Client: The target is a baseplate protein from Alphaproteobacteria, possibly just one domain of it: MTGSRKFLGSGLAFPLRVTPRGGIETASEERLVQQSIWVILSTAKGEMQRNPRFGCGIHDLVFTNNIPANRAQIAHQVRAALLEWERRIDLVDVRVEQGEAPNQLLIGIDYRLRANHAYGNLVYPFHLFDQGGSSRAA

The starting design is an 88-residue minibinder: SIIEEIKRLAEELKEAKEKGDIEEASDIIEELFMAVEELSDETGLYELASEAADEIIEFLPGPEEGASEKIKKILEAIEKFLEAAENQ

A model of the two together, with the target as the first chain:
């Protein structure tokens, strides 16, 4: 078994469907798509030397406050990156919600696989840098 | 071809591992991820591609410990994937 498991949305919560190549191969394709989404969101634009446009603009937003306007901008950046770099999906929705920690946002991504029209989701945790009070000694 | 590109990147990764050059290894591993995606699309070998991607993703946060062992696991997963692709 490979590495630590990050978050893999609902996975195979629904009954398997018959596909031209069988259900196990469908699950493996969705797993690869979720891995791709994770890499796209985890990569800052400019980070990859071969393709500096690859990645997501959310990393430019880590110093912003946790307010609705900035959450909307984060959702916009996620939507833009996935539309550009993950062509195996139709993007259904992107939501940014408050996580358990004050600086944690949970980015919910709902999609439909183009190959078999199956719906899936992934939740990506994104952490803002703490900017409250910490800029000055109390 | 994408198979030949992956073979070249794997050899470069072996060399970076031997040198202990983690920054170079990271750059190569990022390129490997893109190539694995491309080969998976050409071959339909999604399970083996996702196994290689799992090892790659475990490395990409920038390992402080066990970089040599993690690189070894990446190379092993890549070899399995390449063997399957070549036998199609």
């Amino acid at each position: 078994m490979t590495g630590s498991r990050k978050f893999l949305g609902s996975g195979l919560a629904f009954p398997l469907r018959v596909t031209p190549r069988g259900g196990i191969e469908t699950a493996s394709e969705e797993r690869l798509v979720q891995q791709s989404i994770w890499v796209i969101l985890s990569t800052a634009k400019g980070e990859m030397q071969r393709n500096p446009r690859f990645g997501c603009g959310i990393h430019d937003l880590v110093f912003t406050n946790n307010i609705p306007a900035n959450r909307a901008q984060i959702a916009h950046q996620v939507r833009a990156a996935l539309l550009e770099w993950e062509r195996r999906i139709d993007l259904v929705d992107v939501r940014v919600e408050q996580g358990e920690a004050p600086n944690q946002l949970l980015i919910g991504i709902d999609y439909r696989l183009r190959a078999n029209h199956a719906y899936g989701n992934l939740v990506y945790p994104f952490h803002l840098f703490d900017q409250g009070g910490s800029s000055r000694a109390a | 071809s994408i198979i030949e590109e992956i073979k070249r990147l794997a050899e470069e990764l072996k060399e970076a591992k031997e040198k202990g050059d983690i920054e170079e290894a990271s750059d190569i591993i990022e390129e490997l991820f893109m190539a694995v995606e491309e080969l998976s699309d050409e071959t339909g070998l999604y399970e083996l591609a996702s196994e290689a991607a799992d090892e790659i993703i475990e490395f990409l946060p920038g390992p402080e410990e066990g970089a040599s062992e993690k690189i070894k696991k990446i190379l092993e997963a890549i070899e399995k994937f390449l063997e399957a692709a070549e036998n199609q």

How does it sit?

Consultant: Its second helix lies against target Ser36, Val39, Met48 and Phe54, and its third runs along target Ser28 to Val39. Salt bridges reach target Arg31, Arg50 and Arg88. All structures here are modeled, and every effect on binding is a prediction drawn from them.

Client: The first round is p.Gly44Tyr/p.Glu58Ser. What happens?

Consultant: Binder Gly44, in a loop, grazes target Glu25, and Glu58 has no stable partner. The pair is predicted to bind far worse, with no reliable pose. The loop may need glycine's flexibility, but the edits cannot be separated.

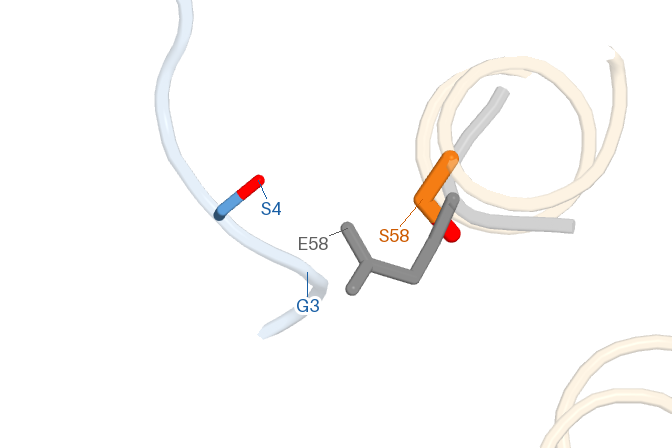
The variant overlaid on the earlier pose at p.Glu58Ser, with the old side chain gray, the new one orange and target Gly3 and Ser4 blue. Only one of the repeated predictions is pictured each time, with dashes for its possible hydrogen bonds; the discussion ignores those that don't recur across predictions.

Client: What about p.Asp54Arg?

Consultant: Asp54, on the binder's third helix, forms a salt bridge with target Arg31 and a hydrogen bond with Gln35. The calculation disfavors the edit. Arginine only brushes target Gln35, and reversing the charge beside Arg31 probably costs a useful attraction.

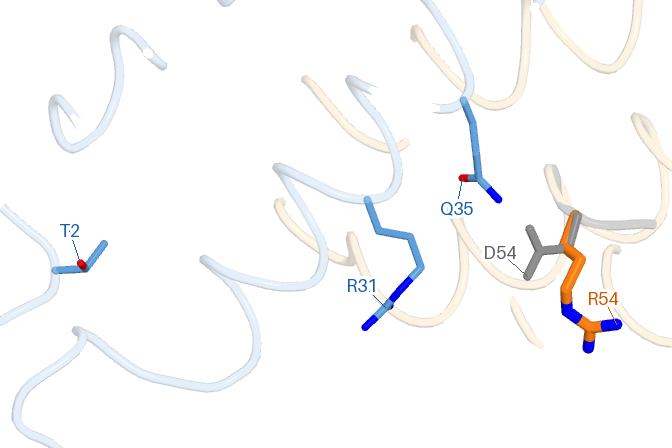
p.Asp54Arg beside target Thr2, Arg31 and Gln35.

Client: And p.Phe33Arg?

Consultant: Phe33, on the binder's second helix, rests against target Ser36 and Val39. This is a large predicted loss. Arginine keeps only the Val39 contact, the pose moves, and binder Ser50 and Ala53 lose contacts with target Gln35. A flexible, charged chain seems a poor substitute for a nonpolar ring here.

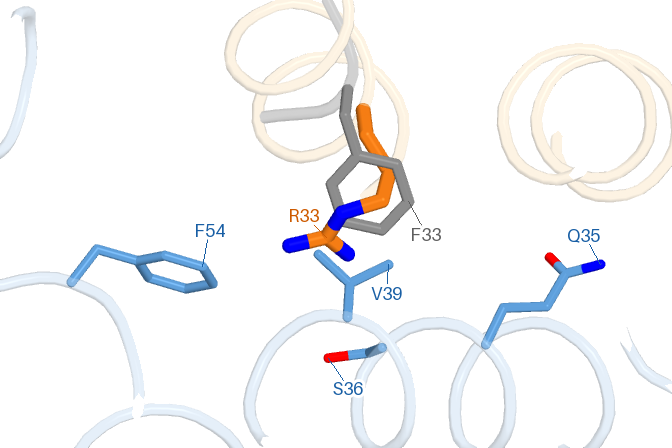
p.Phe33Arg with target Gln35, Ser36, Val39 and Phe54.

Client: How does p.Glu30Leu fare?

Consultant: Binder Glu30, a turn from Phe33, touches target Met48 and sits near the like charge of Glu47. The variant is predicted to bind better and becomes the current lead. Leucine lies against target Glu47, while binder Phe33 gains target Gln35 and binder Leu60 reaches target Val39. Removing the repulsion likely lets the surfaces settle together.

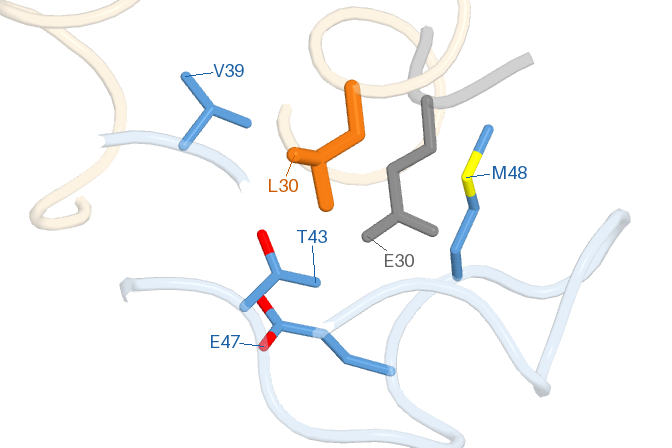
p.Glu30Leu with target Val39, Thr43, Glu47 and Met48.

Client: Next is p.Tyr46His/p.Ser50Ala.

Consultant: On the third helix, binder Tyr46 covers target Glu25, Ser28, Glu29 and Leu32, with a backbone hydrogen bond to Glu25. Binder Ser50 hydrogen-bonds to target Arg31 and Gln35. The pair underperforms in silico. Histidine loses target Glu25, and alanine, lacking a hydroxyl, retains only the backbone bond to Gln35 and some packing. Either change could be responsible.

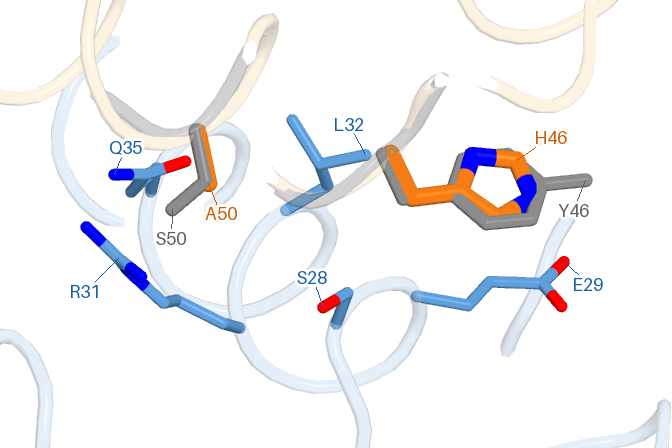
p.Tyr46His/p.Ser50Ala with target Ser28, Glu29, Arg31, Leu32 and Gln35, the old binder overlaid on the new pose.

Client: What does p.Arg8Glu/p.Leu30Phe/p.Phe33His do?

Consultant: Binder Arg8, on the first helix, is near the like charge of target Arg50. Leu30 meets target Glu47, and Phe33 meets target Gln35, Ser36 and Val39. The result is a much poorer predicted binder. Glu8 has no steady partner, Phe30 spreads over target Thr43, Glu47 and Met48, and His33 keeps only Val39. The smaller, more polar ring at 33 is a plausible cause, though it is not isolated.

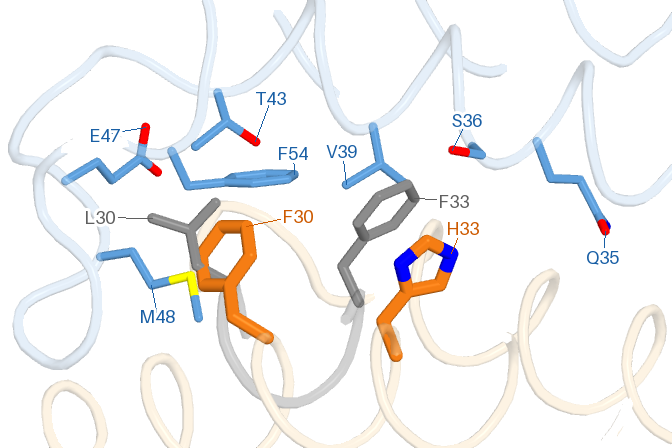
p.Leu30Phe/p.Phe33His with target Gln35, Ser36, Val39, Thr43, Glu47, Met48 and Phe54.

Client: And p.Ile28Val?

Consultant: Binder Ile28, on the second helix, makes no lasting target contact. Predicted binding is essentially unchanged, so the current lead stays. Valine just skims target Arg50, and one methyl group seems to matter little here.

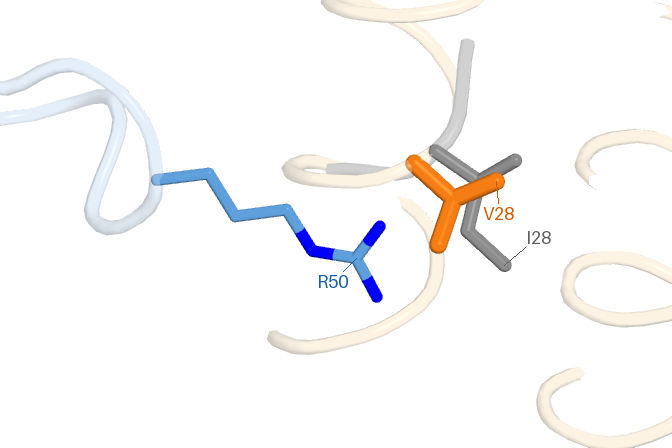
p.Ile28Val near target Arg50.

Client: What about p.Leu30Glu/p.Phe33Asn/p.Glu47Ile?

Consultant: Binder Leu30 and Phe33 hold the contacts just described, while the binder's own Glu47 grazes target Ile24, Glu25 and Ser28. The calculation strongly disfavors the set and finds no dependable pose. Restoring the acid at 30 while removing the ring at 33 probably combines two penalties. The part played by Ile47 is unknown.

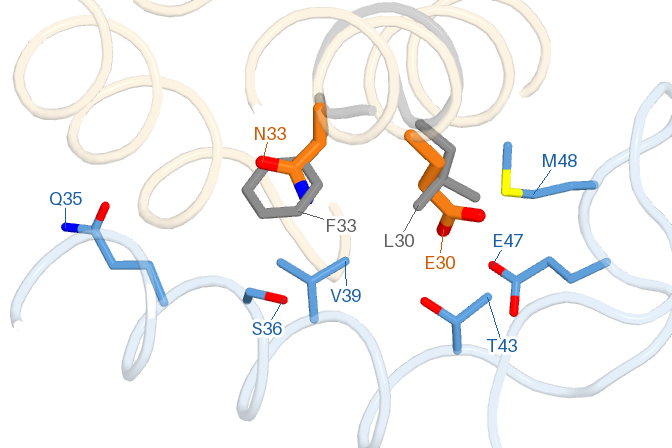
p.Leu30Glu/p.Phe33Asn with target Gln35, Ser36, Val39, Thr43, Glu47 and Met48.

Client: Then comes p.Ile28Val/p.Pro61Glu.

Consultant: Neither binder Ile28 nor Pro61, at the end of the third helix, touches the target consistently. The pair outperforms in silico and is now the current lead. Val28 again skims target Arg50, while Glu61 lies against target Trp38 and hydrogen-bonds to it and Ser42. Since p.Ile28Val alone was neutral, the gain probably comes from glutamate reaching donors that proline cannot engage.

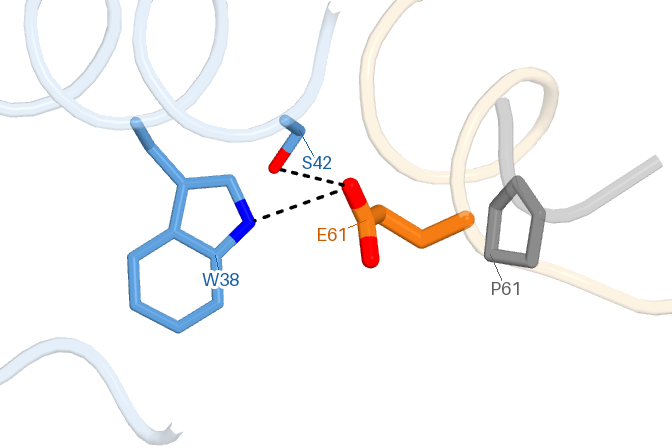
p.Pro61Glu with target Trp38 and Ser42.

Client: How about p.Phe33Ala?

Consultant: In the current lead, binder Phe33 sits on target Ser36 and Val39. The variant is predicted to bind far worse. Alanine hardly reaches Val39. With no charge introduced, this suggests that the ring's bulk itself matters.

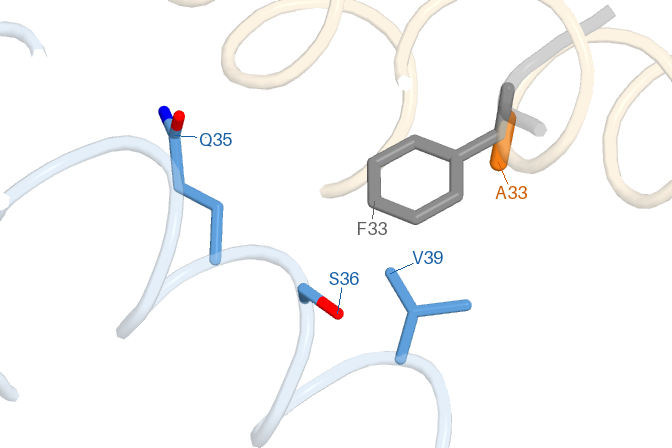
p.Phe33Ala with target Gln35, Ser36 and Val39.

Client: And p.Phe33Pro/p.Leu45Tyr/p.Tyr46Arg?

Consultant: Besides Phe33, this replaces binder Leu45, a loop residue grazing target Glu25, and Tyr46, which contacts target Glu25, Ser28 and Glu29. The predicted loss is large, and no trustworthy pose emerges. Two aromatic contacts go at once, and proline may also distort the second helix.

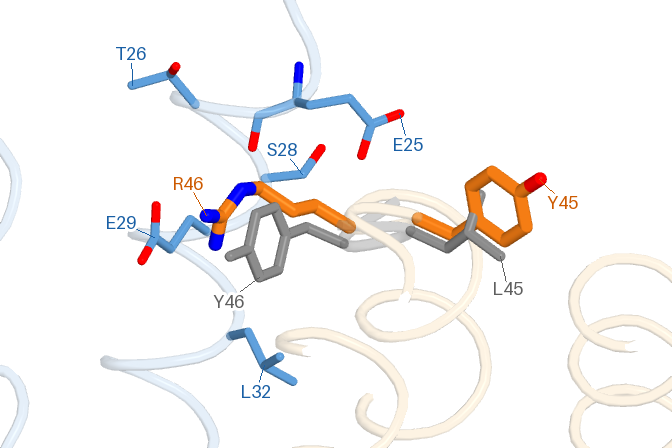
p.Leu45Tyr/p.Tyr46Arg with target Glu25, Thr26, Ser28, Glu29 and Leu32, the variant overlaid on the earlier pose.

Client: What does p.Arg8Glu do alone?

Consultant: Binder Arg8 now has no regular target partner. The calculation rates the variant about level with the current lead, which stays. Glutamate finds no partner either, suggesting that the earlier triple containing this edit suffered at 30 or 33.

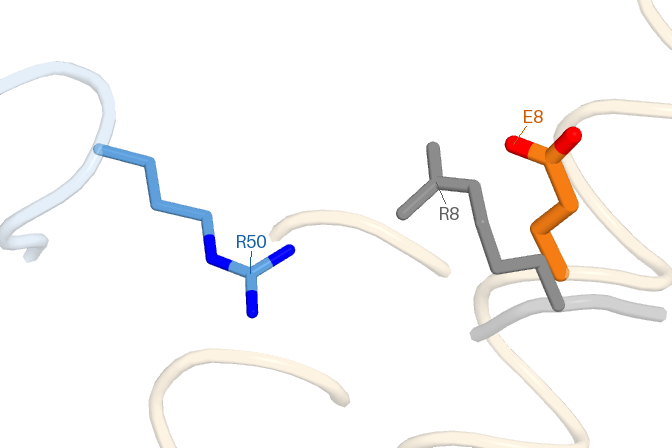
p.Arg8Glu near target Arg50.

Client: Next is p.Glu24Trp/p.Ala35Lys/p.Ser40Ala.

Consultant: All three lie on the binder's second helix. Glu24 and Ala35 lack steady contacts, and Ser40 brushes target Leu32. This is a predicted gain, and all three edits enter the current lead. Trp24 grazes target Arg50, Lys35 has no stable partner, and Ala40 still brushes target Leu32, which explains little. The benefit may be indirect, since binder Asp27 now lies against target Arg50 and bonds to its backbone. No single edit can be credited.

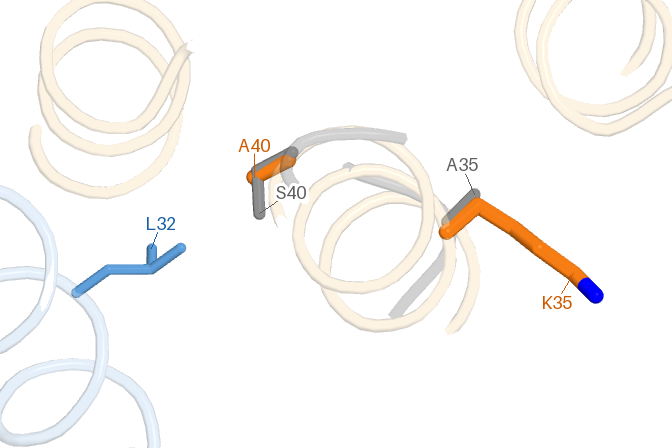
p.Ala35Lys/p.Ser40Ala with target Leu32.

Client: What about p.Glu12Pro/p.Glu37His?

Consultant: Binder Glu12 forms a salt bridge with target Arg50. Binder Glu37 forms one with target Arg88 and hydrogen-bonds to Ser36, though it sits near acidic Glu86. The pair is a poorer predicted binder. Pro12 loses its contact, while His37 touches target Leu32 and Ser36 and hydrogen-bonds to Arg88. The lost salt bridges, or proline straining the first helix, could account for it.

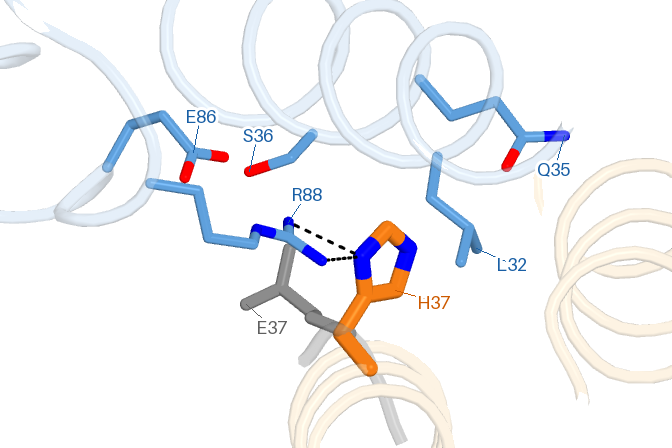
p.Glu37His with target Leu32, Gln35, Ser36, Glu86 and Arg88.

Client: And p.Glu31Asp/p.Glu37Arg?

Consultant: Binder Glu31 lies against target Met48 and Arg50, and Glu37 sits between target Glu86 and Arg88. Predicted binding barely moves, so neither edit is kept. Asp31 adds a salt bridge to target Arg50. Arg37 bonds to target Ser36 and the Trp85 backbone and pairs with Glu86, but now faces the like charge of Arg88. It seems to trade one attraction and one repulsion for their opposites.

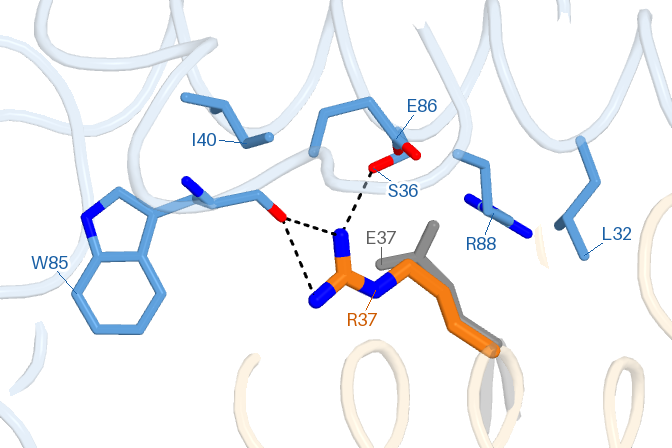
p.Glu37Arg with target Leu32, Ser36, Ile40, Trp85, Glu86 and Arg88.

Client: How does p.Glu23Asp fare?

Consultant: Binder Glu23, early in the second helix, hydrogen-bonds to target Gln49. There is no real change in silico, and the current lead stands. The shorter aspartate drops that bond, while binder Glu61 gains bonds to target Trp38 and Ser42. The Gln49 bond may be dispensable, or its loss offset.

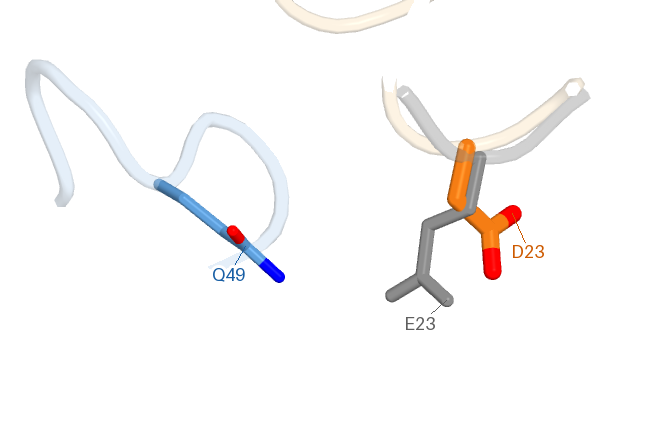
p.Glu23Asp near target Gln49.

Client: What about p.Asp27Glu/p.Tyr46Asn?

Consultant: Binder Asp27 bonds to the backbone of target Gln49 and Arg50 and forms a salt bridge with Arg50. Binder Tyr46 covers target Ser28, Glu29 and Leu32. The variant is predicted to bind worse. Glu27 merely touches target Gln49, while Asn46 keeps tyrosine's neighbors with less surface. The longer acid probably misses the loop's bonding geometry, though the lost ring may contribute.

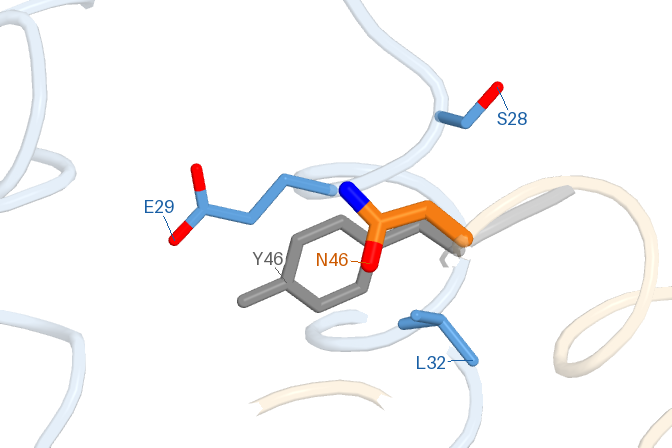
p.Tyr46Asn with target Ser28, Glu29 and Leu32, the old binder overlaid on the new pose.

Client: And p.Tyr46Arg/p.Ser50Gln?

Consultant: Binder Tyr46 sits as before, and Ser50 hydrogen-bonds to target Arg31 and Gln35. The pair underperforms badly in silico. Arg46 forms a salt bridge with target Glu25 but leaves Ser28. Gln50 bonds to target Ser28 instead of Arg31 and Gln35. Glutamine may be too long for serine's niche, though either edit could be the cause.

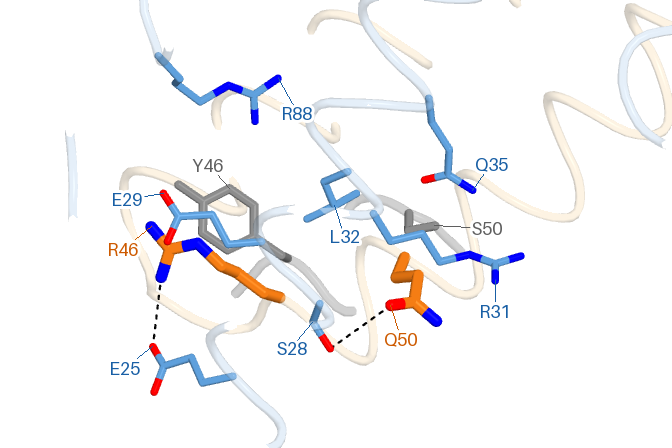
p.Tyr46Arg/p.Ser50Gln with target Glu25, Ser28, Glu29, Arg31, Leu32, Gln35 and Arg88.

Client: Which design comes out best overall?

Consultant: The current lead, carrying p.Glu24Trp/p.Ile28Val/p.Glu30Leu/p.Ala35Lys/p.Ser40Ala/p.Pro61Glu. It is predicted to bind far better than the start, with a confidently modeled interface.

Its sequence is: SIIEEIKRLAEELKEAKEKGDIEWASDVILELFMKVEELADETGLYELASEAADEIIEFLEGPEEGASEKIKKILEAIEKFLEAAENQ

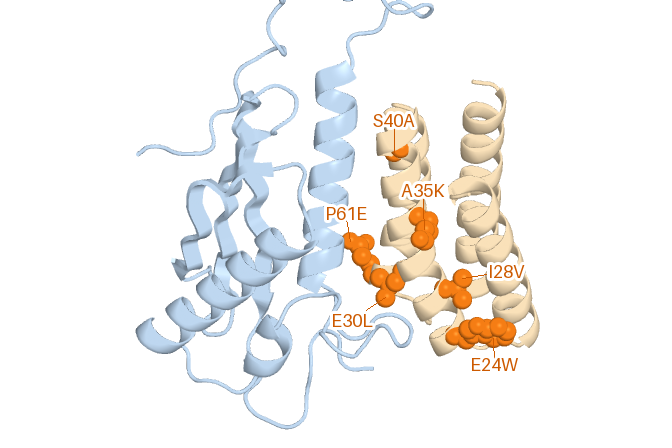
The whole final complex, with the target pale blue, the binder pale orange and side chains that differ from the start as orange spheres.

Client: So what does this target want from a binder?

Consultant: The predictions favor a nonpolar center: phenylalanine at binder position 33 against target Ser36 and Val39, and leucine rather than glutamate at 30, beside target Glu47 and Met48. Binder Met34, Ala49, Ala53 and Ile57 also pack there or nearby, but are never varied.

Around that center, they favor aspartate at binder 54 for target Arg31 and Gln35, and probably glutamate at 61 by target Trp38. On evidence from combined edits only, they also favor aspartate at binder 27 for the target's Gln49–Arg50 loop, tyrosine at 46 over target Ser28, Glu29 and Leu32, and a small hydroxyl at 50. Binder positions 8, 23 and 28 look tolerant of the changes tried, and 37 may accept either charge.

The calculations argue against replacing the ring at 33, placing an acid beside target Glu47 or a positive charge beside target Arg31, and probably against proline within the binder's helices.